The target is the sulfur reduction protein DsrE from Sulfobacillus, or possibly one domain of it. The site is a patch where helices, strands and loops meet, mixing charged side chains with exposed backbone and a little hydrophobic surface.

Target sequence: MANLAIVLLSGQDNPSRASAGLHVAKRIYDARVENGIDAVEVFLFTEGLKVLGETDSDLRQLIQDLVDAGILVGGCTNQLNSWNLADQAKSAGVRAEFARDAFSRYARDGYTVLTF

The starting design is a 93-residue helical minibinder: SETEAMIATMEEMKKRIEAKMKKYEELKKKEGGKDTPEVKALKEELRKMLRSLLKYNQAFRDYLIDTGQYNEENRAEAKKYNDFIQEMLRRLQ

Predicted starting complex, target first:
Amino acid sequence: MANLAIVLLSGQDNPSRASAGLHVAKRIYDARVENGIDAVEVFLFTEGLKVLGETDSDLRQLIQDLVDAGILVGGCTNQLNSWNLADQAKSAGVRAEFARDAFSRYARDGYTVLTF
Amino acid sequence: SETEAMIATMEEMKKRIEAKMKKYEELKKKEGGKDTPEVKALKEELRKMLRSLLKYNQAFRDYLIDTGQYNEENRAEAKKYNDFIQEMLRRLQ
């Protein structure tokens, strides 16, 4: 069984790359049975996490589409707190997780990590 | 266990949604496929119930990760309820 973690590092600093990462996450998830994928997770970090605080944003909507499809979307607890985004994460359905714990779990549980 | 209790809760929520979905589909058929005010109200109630199950399933995954139980078997349980949610949302369209 193959597990994937898509770590979104980009946001408005590189919207094309951020958009590609979010779209690819959804496409891999949708085709997961065909492609033998067990888990698909998304983790928002740095500029990717800042997208969570945006309004009227295509990238922000893409994040919500992932959550609404039932994809586990997480975000760095330290950065959520530092940027006062913890309430937005909770209301959006984005899991607050320390990056050290998420990345260690990916390594421990055999996730292939892709960064965007 | 708490894991078993959360699964039982989601199963009960699933059963309630199934019963309401049957009522919705019977009513929509009776109304000739039209979105009458009664059909729309039932559709919105179902969407709220599905949203609640989605949030509960998210809390279930959080619990599994927090307790070191987010393994292949328990991921499959979470996926079961998400697949149900997505199919019901598709049928409500």

Its second helix lies against the target's G70, L72, R95 and R105, while its third reaches the target's Y29, R32, D38, D68 and A69. Every structure and every outcome described here is a computed prediction, with no measurement behind it. Each candidate is made from, and compared with, the best design so far, called the parent sequence. Substitutions always refer to the binder.

The first candidate is R75N. In the starting design, R75 extends from the third helix to form a salt bridge with the target's D38. Computed binding goes down sharply, and the candidate cannot be placed reliably on the target. Asparagine is neutral and much shorter than arginine, so it probably supplies neither the charge nor the reach for that bridge.

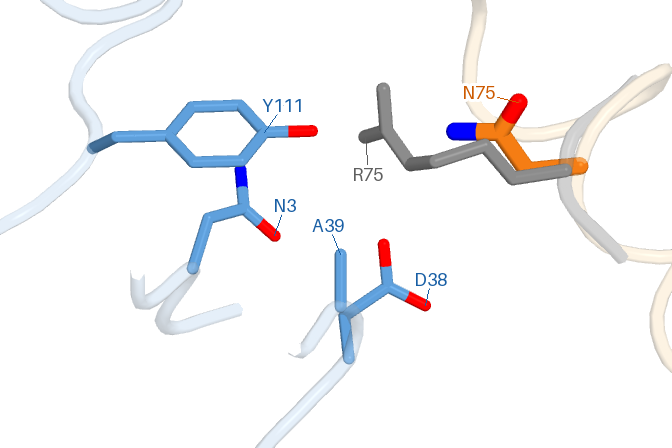
R75N overlaid on the parent's pose near the target's N3, D38, A39 and Y111, with the old side chain in gray, the new one in orange and target residues in blue. Throughout, dashed lines are the polar contacts of just the one model drawn; the text follows the consensus of the predictions, so the two can differ.

I65M changes an isoleucine on the second helix that rests against the target's R95 and R105. The substitution is predicted to destabilize the complex severely, leaving no trustworthy binding mode. Arginine has a hydrocarbon stem beneath its charged tip, and a compact, branched isoleucine can sit well against it. Methionine is also hydrophobic, but its longer, more flexible chain may be a poor match in shape.

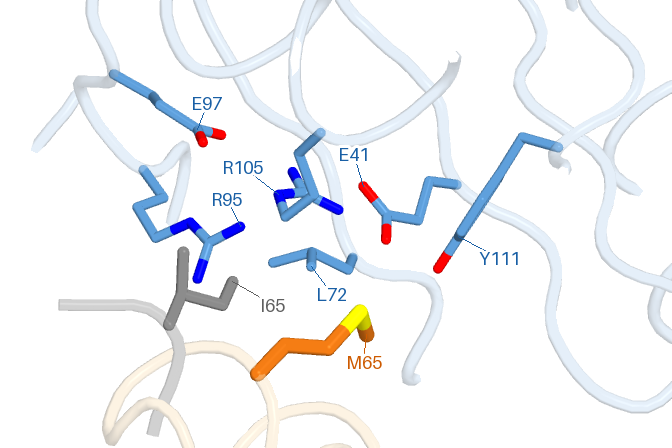
I65M among the target's L72, R95, E97 and R105.

I65Q puts a polar amide in the same spot beside the two target arginines. Computed binding again falls steeply, and the position of the binder becomes uncertain. Glutamine could in principle accept a hydrogen bond from arginine, but that apparently does not make up for losing the shape and nonpolar surface of isoleucine.

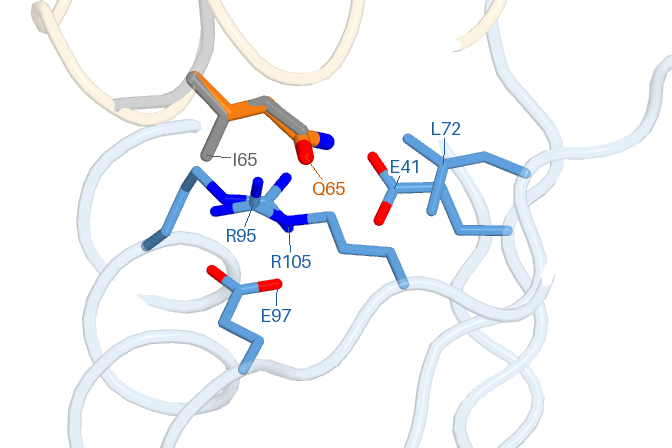
I65Q superimposed on the parent's pose, with the target's L72, R95, E97 and R105.

I65G/R75L alters both helices, at the isoleucine that meets the target's R95 and R105 and the arginine that pairs with its D38. The predicted complex is far less stable, with no dependable arrangement of the two chains. Glycine removes a packing side chain and tends to loosen a helix, while leucine cannot form a salt bridge. Either could be responsible, and this candidate does not separate them.

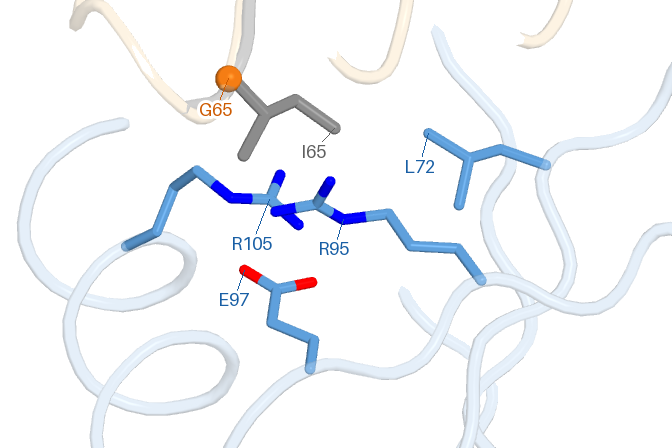
The I65G substitution of I65G/R75L, laid onto the parent's pose near the target's L72, R95, E97 and R105.

Next is D62S, on the second helix, where the aspartate lies against the target's R95 and forms a salt bridge with it. Computed binding goes up. The serine hydrogen-bonds to R95 and still packs against it, although the binder's R61 loses its contact with the target's L72. The binder's D66 already offers R95 a negative charge, so a second may be unnecessary, and a very small polar side chain may fit the space more easily. D62S joins the parent sequence.

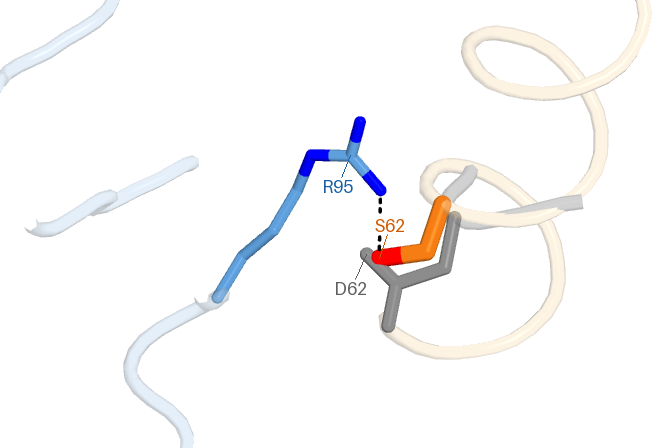
D62S beside the target's R95.

E72H replaces a glutamate on the third helix that sits close to another negative charge, the target's D38. This substitution is predicted to stabilize the complex. Histidine both hydrogen-bonds to D38 and packs against it, so the likely explanation is that a repulsion has become an attraction. The parent sequence now carries D62S/E72H.

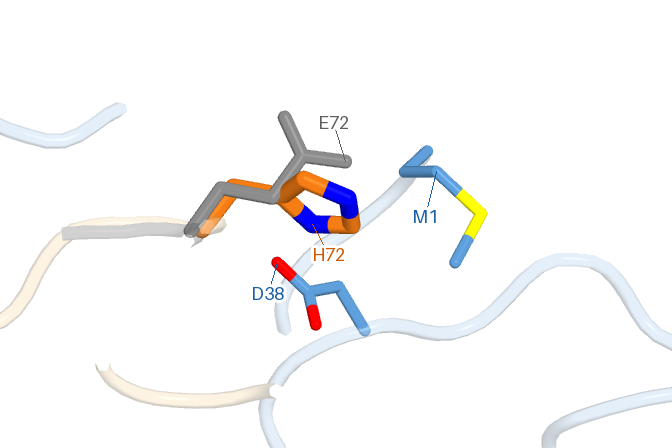
E72H with the target's M1 and D38.

R61Y tests an arginine on the second helix that donates a hydrogen bond to the backbone of the target's G70. Computed binding drops a long way, and no convincing complex emerges. A backbone carbonyl has little freedom to move toward its partner. The flexible arginine can bring a donor to it, which the rigid ring of tyrosine probably cannot do from this position.

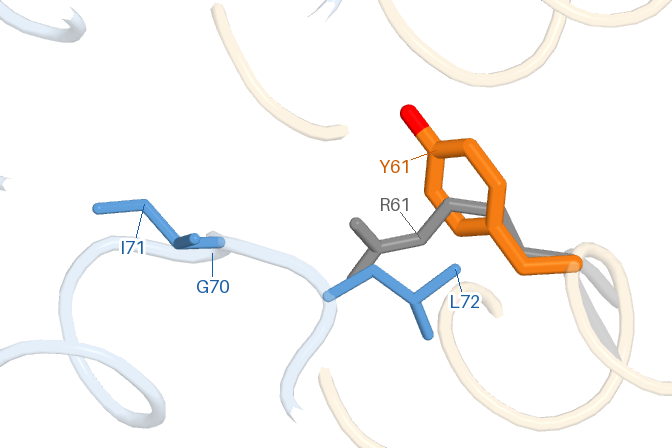
R61Y near the target's G70, I71 and L72.

Earlier along that helix, L54A shortens a leucine that leans on the target's D68. A large destabilization is predicted, and the binder has no well-defined place on the target. Although D68 is charged, its carbon atoms still offer a surface to pack against, and alanine is likely too short to reach it. The leucine may also help support the binder's own fold.

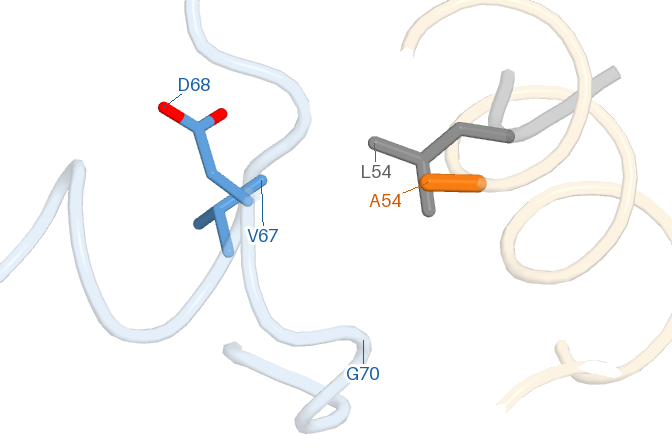
L54A facing the target's V67, D68 and G70.

R75E reverses the charge of the binder's R75, which in the current parent packs against the target's D38 and A39 as well as forming its salt bridge with D38. Computed binding goes down heavily, and the modelled placement is unreliable. Glutamate would bring a negative charge toward D38, plausibly creating the same kind of repulsion that E72H removed.

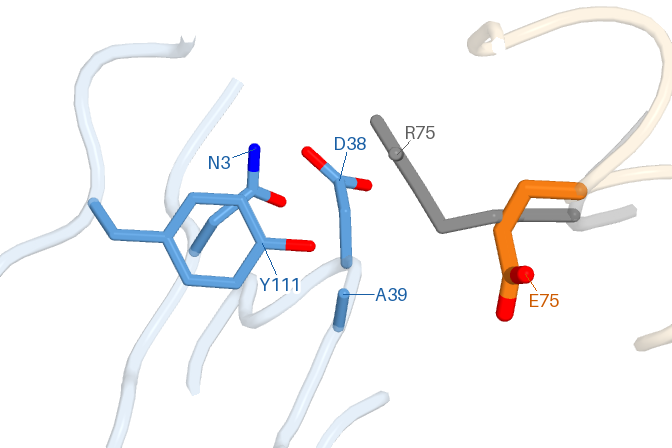
R75E with the target's N3, D38, A39 and Y111.

Q86G removes a side chain farther along the third helix. This glutamine hydrogen-bonds to the backbone of the target's D68 and A69 and rests on A69. The complex is predicted to be much less stable. Glycine makes no lasting contact, and the rest of the interface shifts. The binder's Q58 gains a hydrogen bond to the backbone of the target's V67, and its S62 now bonds to the target's R95 through the backbone instead of the side chain. Meanwhile the binder's Y70 and H72 stop packing on the target's L72 and D38, respectively. The glutamine seems to hold the binder in register by gripping carbonyls at the end of a target helix, and glycine may also weaken the binder's own helix.

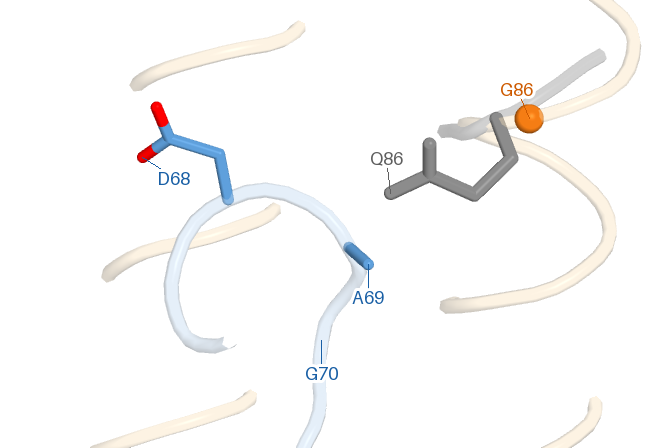
Q86G opposite the target's D68, A69 and G70.

With R75Q, the arginine that contacts the target's D38 and A39 becomes a fairly long but neutral polar residue. Computed binding goes down. The glutamine only grazes the target's A39 and Y111, and the salt bridge is gone. The binder's H72 leaves D38 and settles against the target's M1, while the binder's Y70 comes away from the target's L72. This suggests that R75 also keeps its neighbors in position.

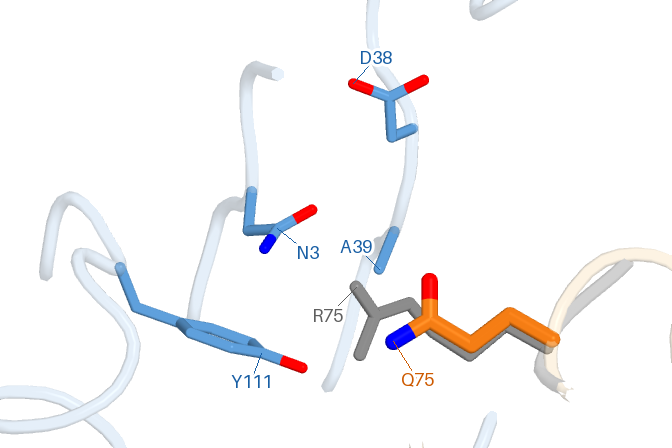
R75Q alongside the target's N3, D38, A39 and Y111.

Q58S shortens a glutamine on the second helix that makes only glancing contact with the target's V67 and G93. The change is predicted to destabilize the complex. Serine has no consistent contact with the target, and the rest of the interface holds. So small a difference does not fully explain the result, though serine's weaker preference for helices may contribute.

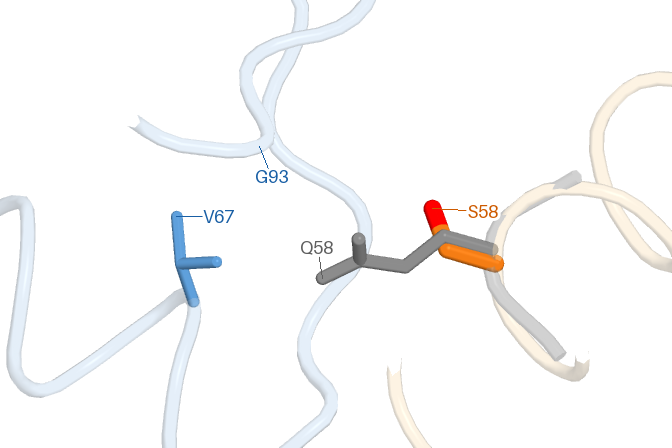
Q58S near the target's V67 and G93.

S62T adds a methyl group to the serine that hydrogen-bonds to and packs on the target's R95. Computed binding falls sharply. Threonine keeps both interactions, and the only contact lost is between the binder's Y70 and the target's L72, so the contacts do not account for the size of the drop. One possibility is that branching next to the backbone crowds this spot or strains the helix. Simply being neutral and carrying a hydroxyl does not appear to be enough here.

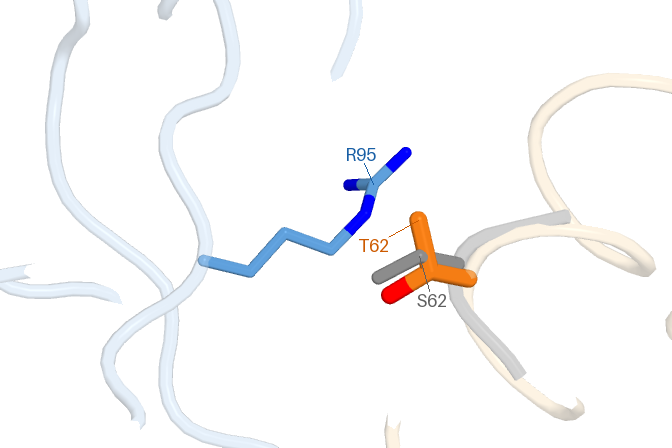
S62T against the target's R95.

T3I/K55R combines a substitution on the first helix, where T3 has no regular contact with the target, with one on the second, where K55 just brushes the target's S91. Together they are predicted to stabilize the complex. I3 remains out of contact, whereas R55 hydrogen-bonds to the backbone of the target's S91 and A92 and packs on G93. Arginine's broad tip can donate to neighboring carbonyls at once, which makes it the more plausible contributor, but neither substitution is tested alone. Both are carried forward, along with D62S/E72H.

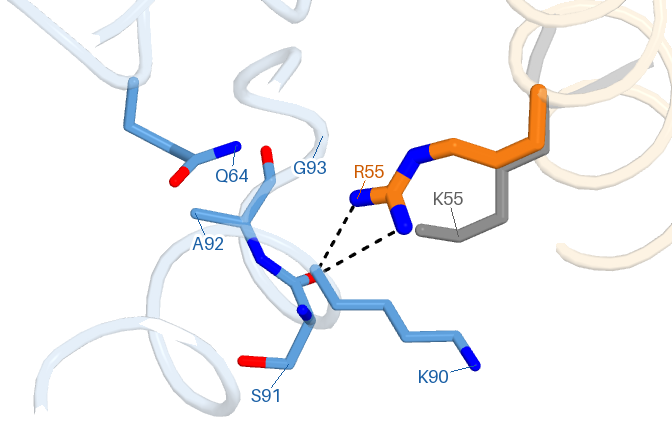
The K55R substitution of T3I/K55R, with the target's Q64, K90, S91, A92 and G93.

On this new parent, R61W puts tryptophan in place of the arginine that bonds to the backbone of the target's G70. Computed binding goes down by a wide margin, and no credible docked structure results. Tryptophan has a hydrogen-bond donor, but it is fixed in a bulky ring that probably cannot approach the carbonyl as arginine does.

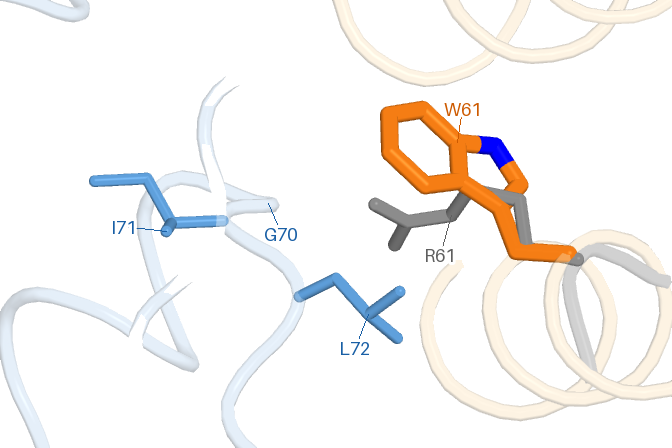
R61W overlaid on the parent's pose near the target's G70, I71 and L72.

L54F/R61N changes both the leucine resting on the target's D68 and the arginine bonded to its G70. The pair is predicted to destabilize the complex greatly, and the binding mode is left unresolved. Phenylalanine may be too bulky for the leucine's place, and asparagine too short to reach the carbonyl. The loss cannot be assigned to one or the other.

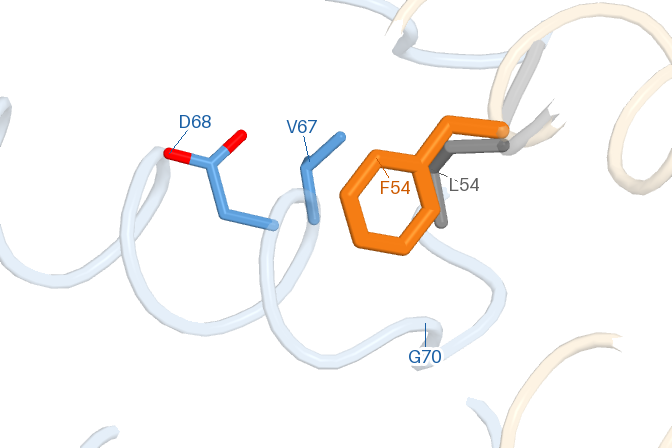
The L54F substitution of L54F/R61N, superimposed on the parent's pose with the target's V67, D68 and G70.

R61Y comes up again, now in a parent that includes T3I/K55R, with R61 still bonded to the backbone of the target's G70. Computed binding goes down, though less drastically than before, and this time the binder can be placed. Tyrosine skims the target's G70 and L72 without making the hydrogen bond, and the binder's R55 stops packing on the target's G93. The newer parent may tolerate the change better, but the ring still does not appear to do the arginine's job.

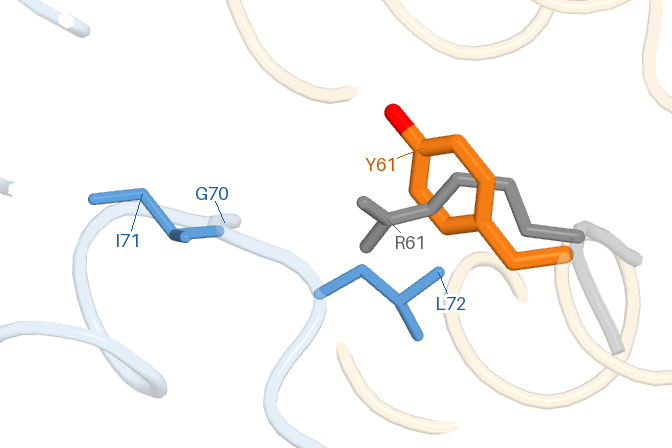
R61Y in the updated parent, beside the target's G70, I71 and L72.

I65K brings a lysine to the position where isoleucine packs on the target's R95 and R105. The predicted stability of the complex falls steeply, and the chains find no reliable fit. Like methionine and glutamine, lysine lacks the compact, branched shape of isoleucine. It also puts a positive charge near the two arginines, which the target's nearby E41 and E97 apparently do not offset.

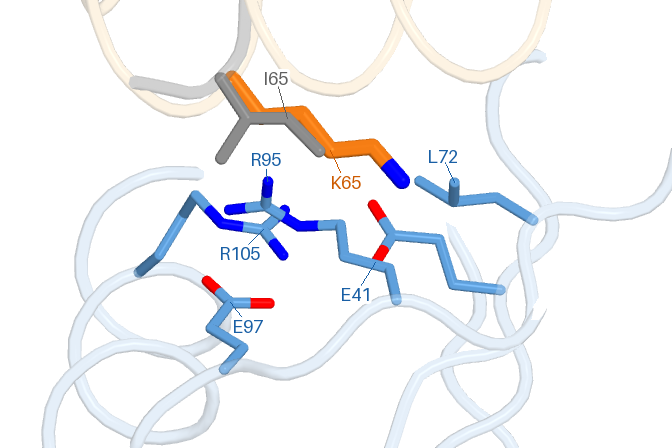
I65K laid onto the parent's pose among the target's E41, L72, R95, E97 and R105.

R75M keeps a long side chain but removes the charge at the position that packs on the target's D38 and A39 and bridges to D38. Computed binding decreases. Methionine makes only slight contact with A39. As with R75Q, the binder's H72 loses its hold on D38, and its Y70 separates from the target's L72. Length alone seems insufficient, and every replacement tried here points to a need for the positive charge.

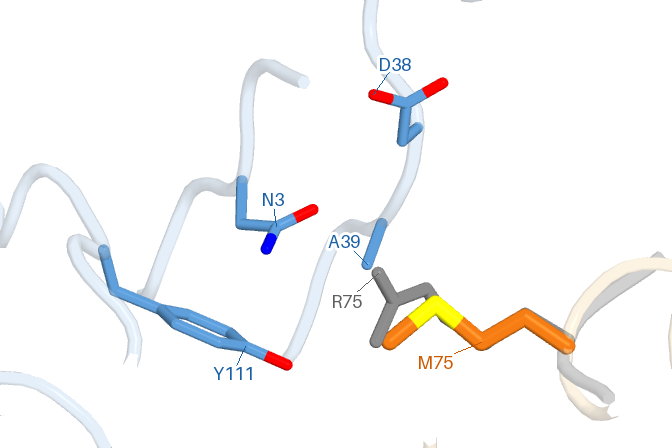
R75M near the target's N3, D38, A39 and Y111.

The best design overall is T3I/K55R/D62S/E72H. Its computed binding is far above that of the starting design, and its interface is predicted with confidence.

Final sequence: SEIEAMIATMEEMKKRIEAKMKKYEELKKKEGGKDTPEVKALKEELRKMLRSLLRYNQAFRSYLIDTGQYNHENRAEAKKYNDFIQEMLRRLQ

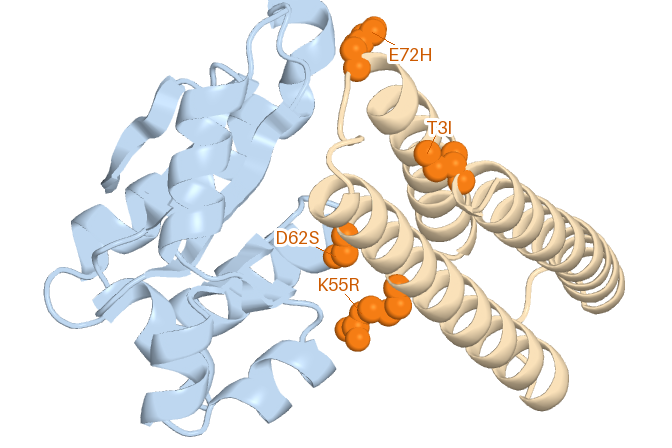
The whole final complex, with the target in pale blue, the binder in pale orange and side chains that differ from the start as orange spheres.

The predictions favor a binder that reaches this target's exposed backbone with long, flexible hydrogen-bond donors. The binder's R61 serves the target's G70, and Q86 serves D68 and A69. R55 bonds to the target's S91 and A92, although its benefit is seen only together with T3I. The binder's N82 bonds to the target's Y29 and A69 but is never varied.

Around the target's D38, the models prefer arginine at binder position 75 and histidine, a donor without a negative charge, at 72. Around the target's R95 and R105, they prefer a compact, branched isoleucine at 65 and a small, unbranched serine at 62, with the untested D66 providing a salt bridge. Leucine at 54 packs on the target's D68, glutamine is favored over serine at 58, and the binder's Y70 rests on the target's L72.

The changes the predictions disfavor are acidic residues facing the target's D38, neutral residues at 75, aromatic rings at 61, threonine at 62, long unbranched side chains at 65, and trimming away the side chains at 54 or 86. One possible repulsion remains unexplored, between the binder's K79 and the target's R32.